# Side-chain changes in a minibinder against NusG

The binder covers a mixed surface of the bacterial transcription termination/antitermination protein NusG: strands bearing charged side chains, an aromatic patch and a partly hydrophobic helical stretch. It meets this surface with two helices and an N-terminal loop.

Target sequence: MSEERDMQWYVVHTYSGHENKVKTTIENTVKNRGMENIIEQVIVPTEDVVTTTKTGKEKMVQRKVFPSYVIVKMEMTDESWYVVRNTKGVTGFVGPGSKPVPLTVDEVRAMGIELPASKIVSGEIDLNPGDTVRVISGAFVDNVGEVEDVNIEKKEVKVYVNAFGRKALVTLGLENIEKI

Starting binder: PSWRDFSPASRAEIIRALEEAYEEQDRLFPRLLAEGVSVGAAFRYLRGRKRARMARAYYRPRRRQ

Predicted structure:
Amino acid sequence: MSEERDMQWYVVHTYSGHENKVKTTIENTVKNRGMENIIEQVIVPTEDVVTTTKTGKEKMVQRKVFPSYVIVKMEMTDESWYVVRNTKGVTGFVGPGSKPVPLTVDEVRAMGIELPASKIVSGEIDLNPGDTVRVISGAFVDNVGEVEDVNIEKKEVKVYVNAFGRKALVTLGLENIEKI
Amino acid sequence: PSWRDFSPASRAEIIRALEEAYEEQDRLFPRLLAEGVSVGAAFRYLRGRKRARMARAYYRPRRRQ
């Protein structure tokens, strides 16, 4: 009935390091076969994390959230299954017995597939004290916290981060959070 | 406190905790899936573990004083 209800997110296993090649190959096959309405999106989830170089300097690097996995928004049919499964570098869908199991809406949101916090800066989405946010990059990635104060001019937010029932107030850039 | 408010030693510990959390996730995620844990459950479990690890690094006594 509803095409949006038939579109779900699936997790696909790949050889390590082949994630972007698999993404590109699926996208090309979809385009070549006119299947954009069935296989709508292919994502290799990443997040920015801070690390230390060999010289001891700190830098931000982009890290794959799940190496060897690709996330695909698609309607599951024999045809779409076949296209994905037979893509070079794909070992199979994730699920019991390689049977595809879709992600729930809450799981999709928790995995950071939602749009970045740039909409907060532009005013498309309001961010207010008391709102709940998730840290999506930087040293505090994956923390969920409650907004204490928002400074749009500095592009900063003060967030209470909860861990083990304790709160800590941290200052984060708006680009490092998303409203949930 | 902002990232710049942490000492260099505290920042190094936090970075190491991040690296350890991702190494653990990379090792355990495929194992959990192979054992029949759903993708969502495995992700939430590992995210919880990562969050706990980062909180311990964040709350180290020298940071609080």

All structures and binding effects here are computed, and none is measured. Each variant is made from and compared with the template, the best design so far.

## F43I

Binder F43, in helix 2, rests against target F66, A110 and M111. Can F43I be regarded as beneficial for binding?

Prediction: Yes, it is beneficial, and this variant becomes the template. Isoleucine keeps the same partners, so an aliphatic group may fit them better than a ring. Elsewhere, binder W3 reaches target F140, and binder Y58 gains hydrogen bonds to target N143 and the A139 backbone.

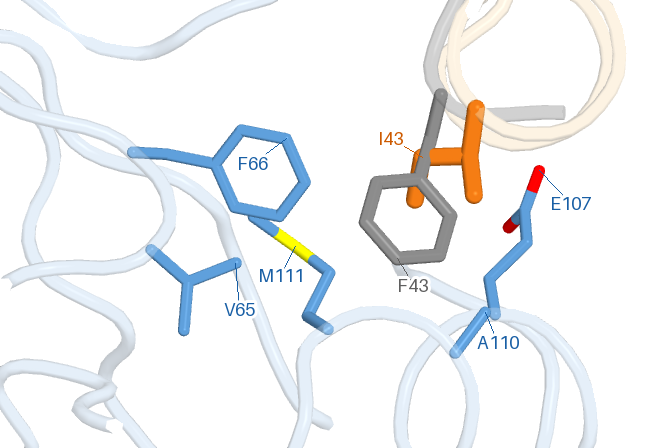
F43I beside target F66, A110 and M111, with the old side chain gray, the new one orange and target residues blue. Throughout, dashed lines are the polar contacts of just the one model drawn; the text goes by what most predictions agree on, which may be fewer bonds.

## I43L/R51M

In helix 2, binder I43 contacts target F66, A110 and M111, while R51 grazes target D142 and V144. Is I43L/R51M likely to reinforce the interaction?

Prediction: No, it is likely left as is, and the template stays. L43 loses target M111, and M51 finds no lasting partner. Position 43 appears to tolerate another aliphatic shape.

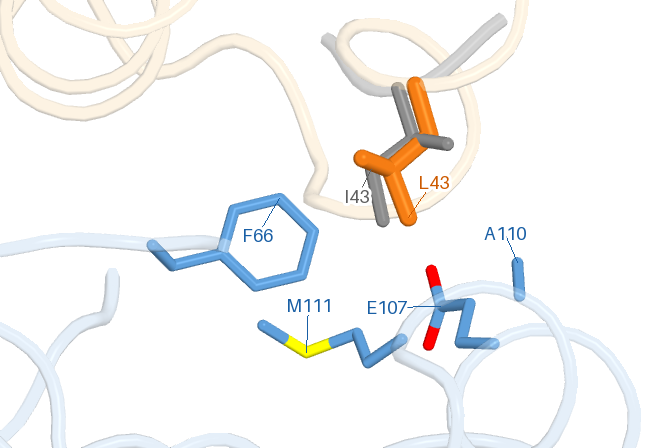
I43L beside target F66, A110 and M111.

## R51E/A55G

Binder R51 skims target D142 and V144, and A55, a turn further along helix 2, lies against target F164. What happens to binding with R51E/A55G?

Prediction: Binding stays put, as does the template. E51 makes no stable contact and G55 only brushes target F164, suggesting that both positions are peripheral.

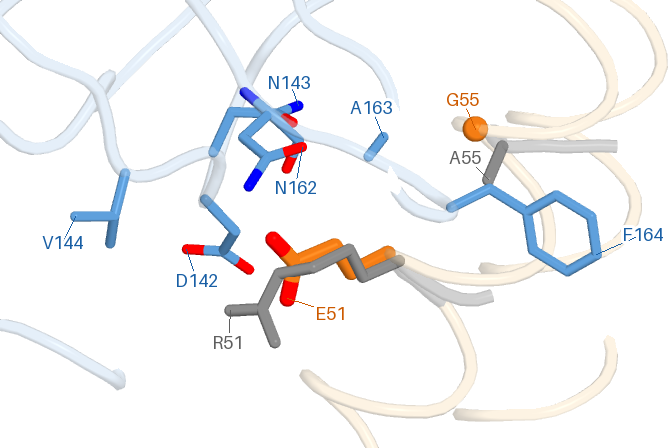
R51E/A55G near target D142, V144 and F164.

## Y22V

Binder Y22, in helix 1, hydrogen-bonds to target E47 and lies across E47, V49 and R63. With Y22V, does the binder hold on more firmly?

Prediction: No, less firmly, so tyrosine stays. Valine touches only target R63, and the binder's loop loses target A139 and F140. The short side chain probably cannot span the site, and it has no hydroxyl to offer.

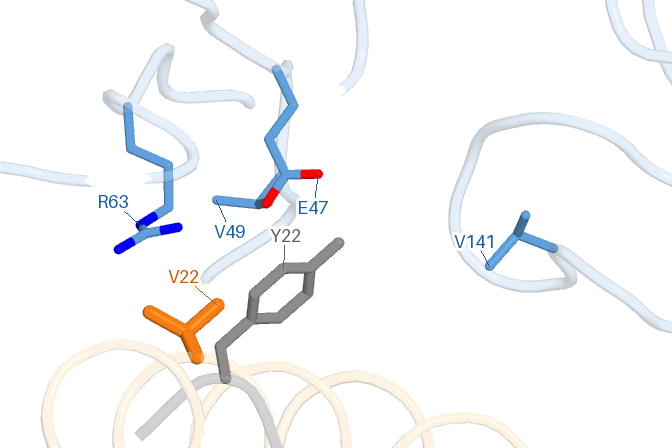
Y22V beside target E47, V49 and R63.

## R11K/F29N

In helix 1, binder R11 forms a salt bridge with target E58, and F29 nestles against target F66 and Y69. Does R11K/F29N count as beneficial?

Prediction: No, it is strongly detrimental and is dropped. The binder cannot be placed reliably, so its new contacts are unknown. A disturbed salt bridge, lost aromatic packing or both could be responsible.

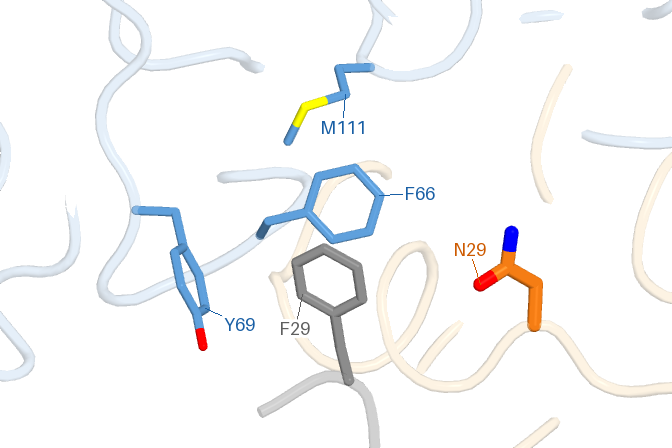
F29N near target F66, Y69 and M111, with the variant laid onto the earlier design's pose.

## F29Y/I43V

Binder F29 and I43 meet target F66 from different helices. Is F29Y/I43V likely to strengthen the interaction?

Prediction: No, it is likely undermined severely, and the template stands. No dependable binding arrangement emerges. The added hydroxyl may suit this hydrophobic patch poorly, or the smaller valine may leave a gap.

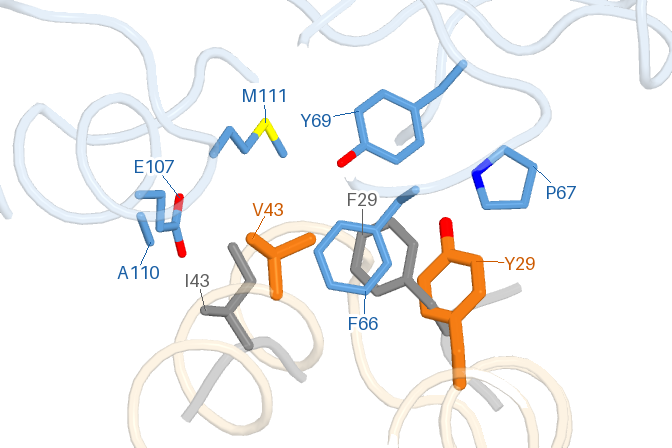
F29Y/I43V near target F66, Y69, A110 and M111.

## F29M/M54I

Binder F29 contacts target F66 and Y69, whereas M54, in helix 2, scarcely reaches target A139. Suppose F29M/M54I is introduced: what happens to binding?

Prediction: Binding decreases sharply, and neither change is kept. M29 retains target F66 but loses Y69, while I54 picks up target F140. Binder Q25 and L33 also lose their packing against target F66 and V94, respectively. Loosening around the aromatic patch is a plausible cause, though the changes are not separated.

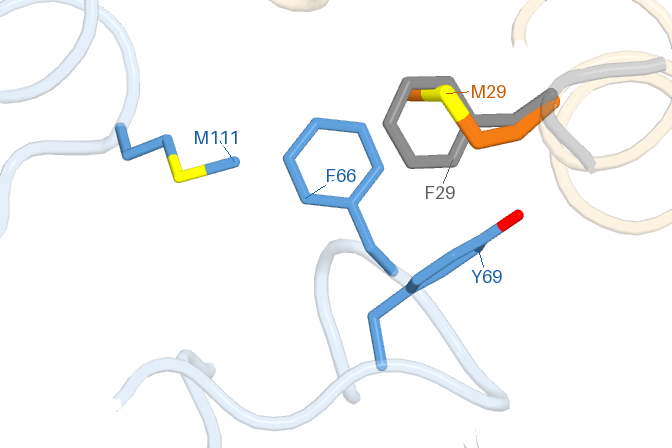
F29M beside target F66, Y69 and M111.

## W3R/F29V

Binder W3, in the loop, touches target V50, E58, A139 and F140 and hydrogen-bonds to E58. Binder F29 covers the aromatic patch. Does W3R/F29V give a firmer hold?

Prediction: No, a far weaker one, and the variant is discarded. Its position on the target is uncertain. Removing both rings may sacrifice too much hydrophobic surface.

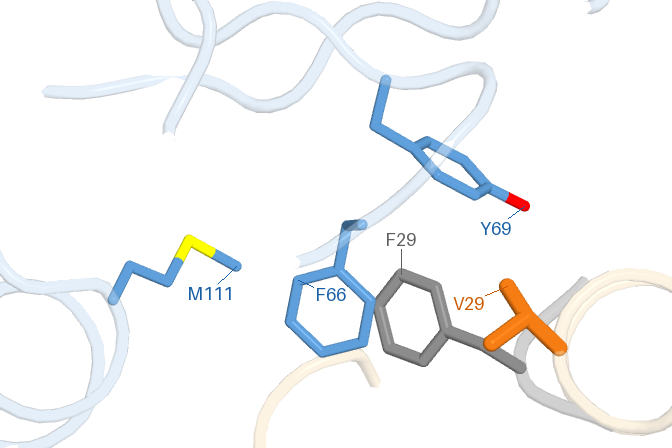
F29V near target F66, Y69 and M111.

## F29H/Y59F

Binder F29 sits against target F66 and Y69, and Y59, in helix 2, against target F164. Can F29H/Y59F be considered beneficial?

Prediction: No, it is detrimental, and the template remains. H29 keeps only target F66, F59 has no persistent contact, and binder Q25 and I43 stop packing against target F66. The smaller, more polar histidine may substitute poorly, though the lost tyrosine contact could also matter.

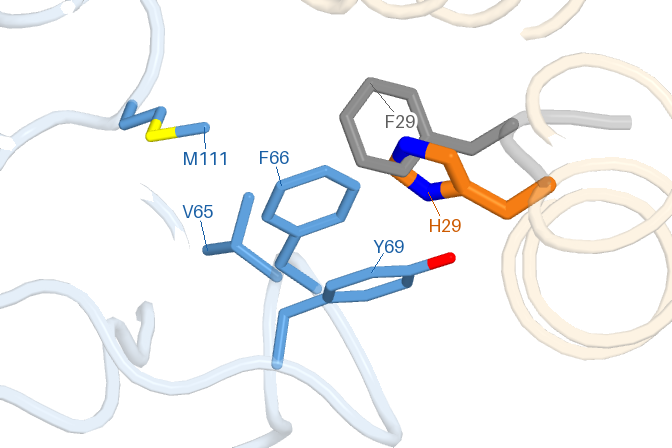
F29H beside target F66, Y69 and M111.

## R11N

Binder R11 pairs with the acidic target residue E58. Is R11N likely to reinforce the interaction?

Prediction: No, it is likely undermined greatly, so arginine stays. The variant has no trustworthy placement. Asparagine is short and neutral and cannot form the salt bridge, which suggests that this pairing anchors helix 1.

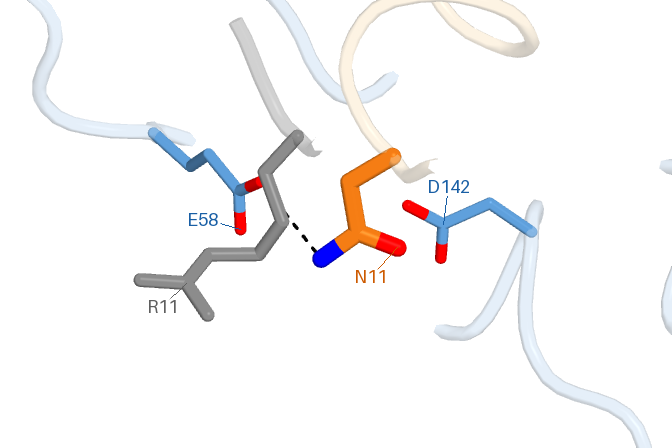
R11N near target E58 and D142.

## Y22R/D26E

In helix 1, binder Y22 contacts target E47, V49 and R63, while D26 forms a salt bridge with target R63 and touches P67. What does Y22R/D26E do to binding?

Prediction: Binding stays about level, and the template is unchanged. R22 brings a like charge close to target R63, and E26 keeps target P67 but loses the salt bridge. The contacts do not explain why this is tolerated, though arginine preserves a reach that valine lacks.

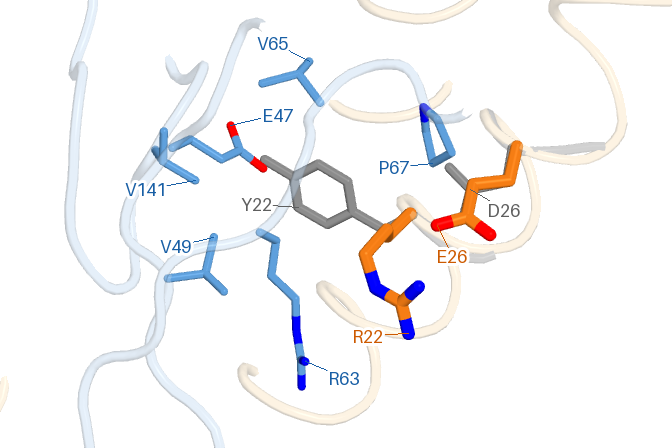
Y22R/D26E beside target E47, R63 and P67.

## K50N

Binder K50, in helix 2, forms a salt bridge with target D142. With K50N, does the binder grip more firmly?

Prediction: No, about as firmly as before, and the change is not kept. N50 just grazes target E47. The binder shifts, gaining contacts with target V94, L103 and E107 while its loop leaves target A139 and F140. These effects may cancel.

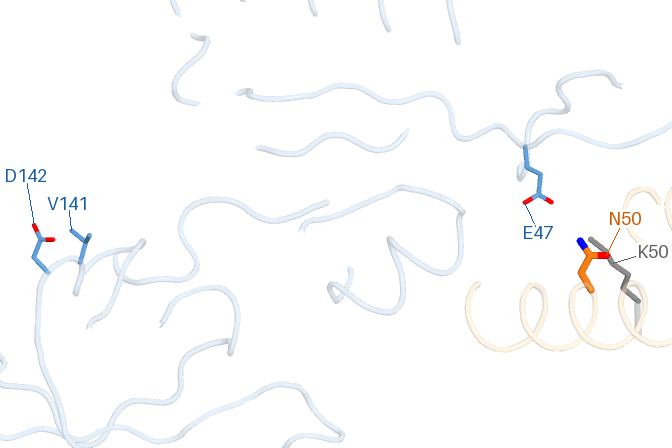
K50N near target E47, V141 and D142.

## F29W

Binder F29 sets its phenyl ring against target F66 and Y69. Is enlarging it through F29W beneficial?

Prediction: No, it is detrimental, so phenylalanine stays. Tryptophan keeps both partners, but binder Q25 and A55 lose their packing against target F66 and F164, respectively. The larger ring may disturb how the helices sit.

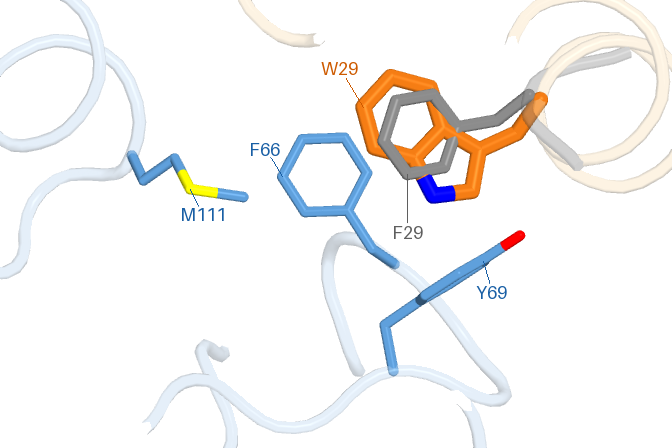
F29W beside target F66, Y69 and M111.

## G40K/R56Q

In helix 2, the backbone of binder G40 hydrogen-bonds to target E107, and R56 lightly touches target F164. Is G40K/R56Q likely to reinforce the interaction?

Prediction: No, it is likely undermined, and the template stands. K40 keeps the hydrogen bond, leans on target E107 and adds a salt bridge to target D106, while Q56 has no regular partner. These contacts do not account for the decline.

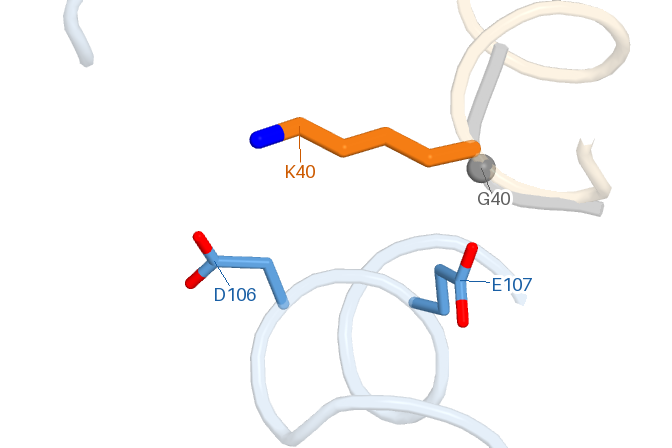
G40K beside target D106 and E107, with the old binder laid onto the new pose.

## R47V/K50R

In helix 2, binder R47 and K50 both form salt bridges with target D142. R47 also touches target A110 and the like-charged R134. What happens to binding with R47V/K50R?

Prediction: Binding increases, and this variant becomes the template. The binder shifts, V47 settles against target F66 and A110, and R50 pairs with target E47. Binder V39 and I43 gain target V94 and L103, respectively. Relief of repulsion, added hydrophobic packing and the new salt bridge may all contribute.

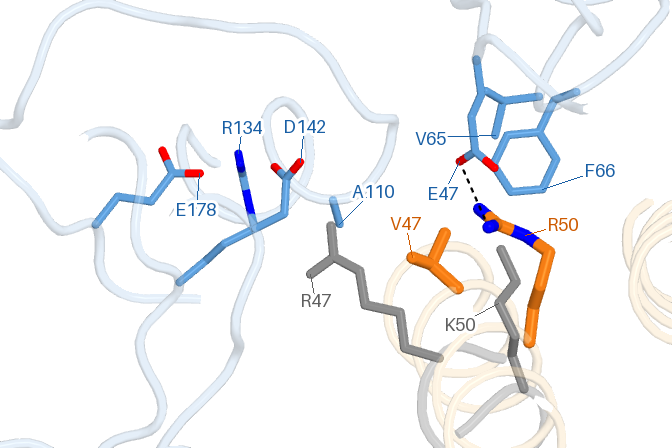
R47V/K50R among target E47, F66, A110, R134 and D142.

## W3F/P61V

Binder W3 now touches only target E58, with a hydrogen bond, and P61, late in helix 2, has no lasting target contact. Does W3F/P61V make the binder hold more firmly?

Prediction: Yes, more firmly, and both changes enter the template. The binder shifts again, F3 rests on target V50, and V61 still lacks a partner. Phenylalanine may suit that nonpolar spot, or removing proline may steady the helix.

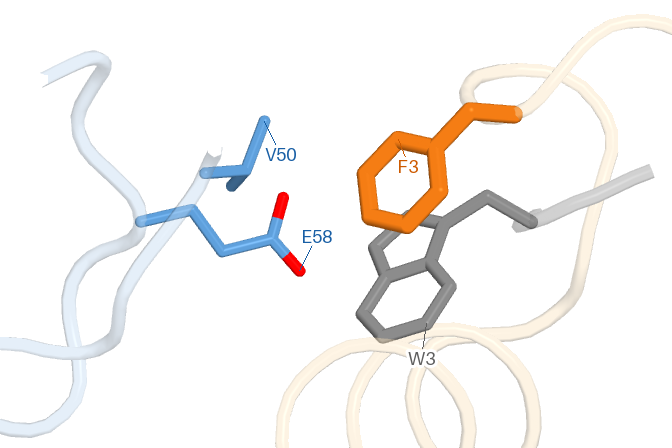
W3F beside target V50 and E58.

## V47R/R51Q

Binder V47 lies against target F66 and A110, while R51 now skims target R109 and A110. Can V47R/R51Q be regarded as beneficial?

Prediction: No, it is highly detrimental and is dropped. R47 forms a salt bridge with target E47 and a hydrogen bond to the A110 backbone, and Q51 brushes target D142 and N143. However, the binder moves, and its Y22, V39 and I43 lose target V65, V94 and L103, respectively. The polar gains probably cannot repay this lost packing.

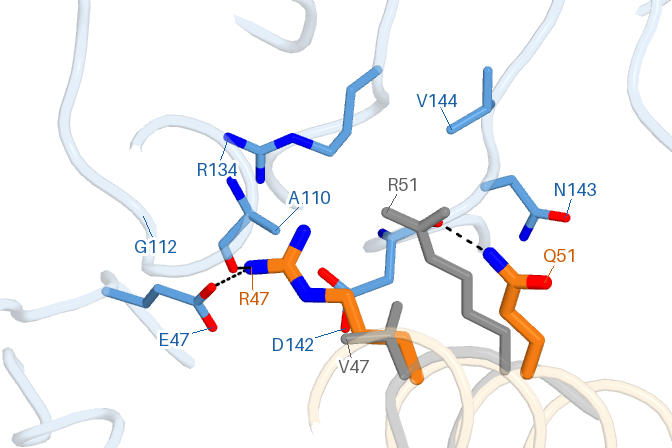
V47R/R51Q near target E47, A110, D142 and N143, with the old binder laid onto the new pose.

## L33F

Binder L33, in helix 1, fits against target Y69 and V94. Is L33F likely to strengthen the interaction?

Prediction: No, it is likely undermined severely, so leucine stays. Phenylalanine touches the same residues, so the contacts offer no explanation. Its rigid ring may be too bulky here.

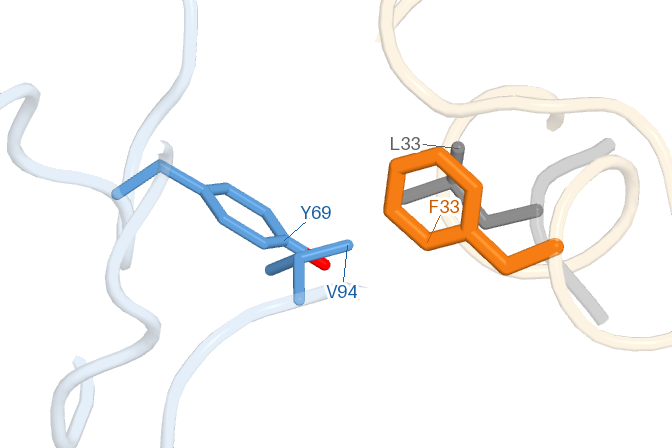
L33F beside target Y69 and V94.

## W3F/F43I/R47V/K50R/P61V

The best design combines these changes and is predicted to bind far better than the starting binder.

Final sequence: PSFRDFSPASRAEIIRALEEAYEEQDRLFPRLLAEGVSVGAAIRYLVGRRRARMARAYYRVRRRQ

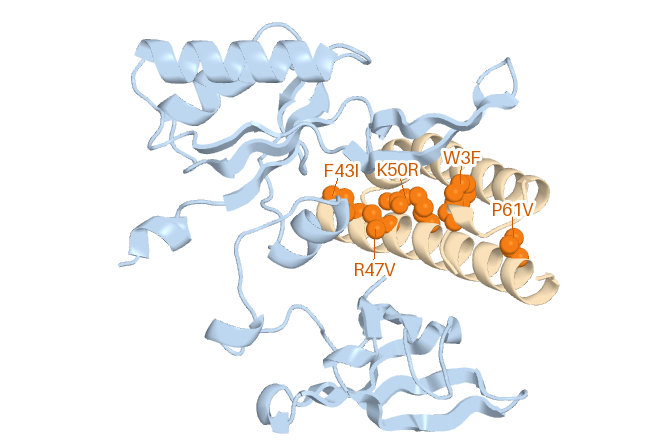
The final complex, with the target pale blue, the binder pale orange and side chains that differ from the start as orange spheres.

## What NusG wants from a binder

The predictions favor closely fitted hydrophobic side chains around target F66, Y69, V94, A110 and M111. On the binder, that means phenylalanine at 29, leucine at 33, isoleucine or perhaps leucine at 43, and valine at 47, whose benefit appears together with R50. Every variant replacing F29 fares worse, although only tryptophan is tested alone.

Around this core, they favor binder R11 opposite target E58, binder R50 opposite target E47, and a long side chain such as tyrosine at 22. Binder F3 against target V50 is favored in combination with V61.

The changes to avoid, on these predictions, are larger rings at binder positions 29 and 33, short side chains at 11 and 22, and the pairs G40K/R56Q and V47R/R51Q, which fare worse despite their new salt bridges.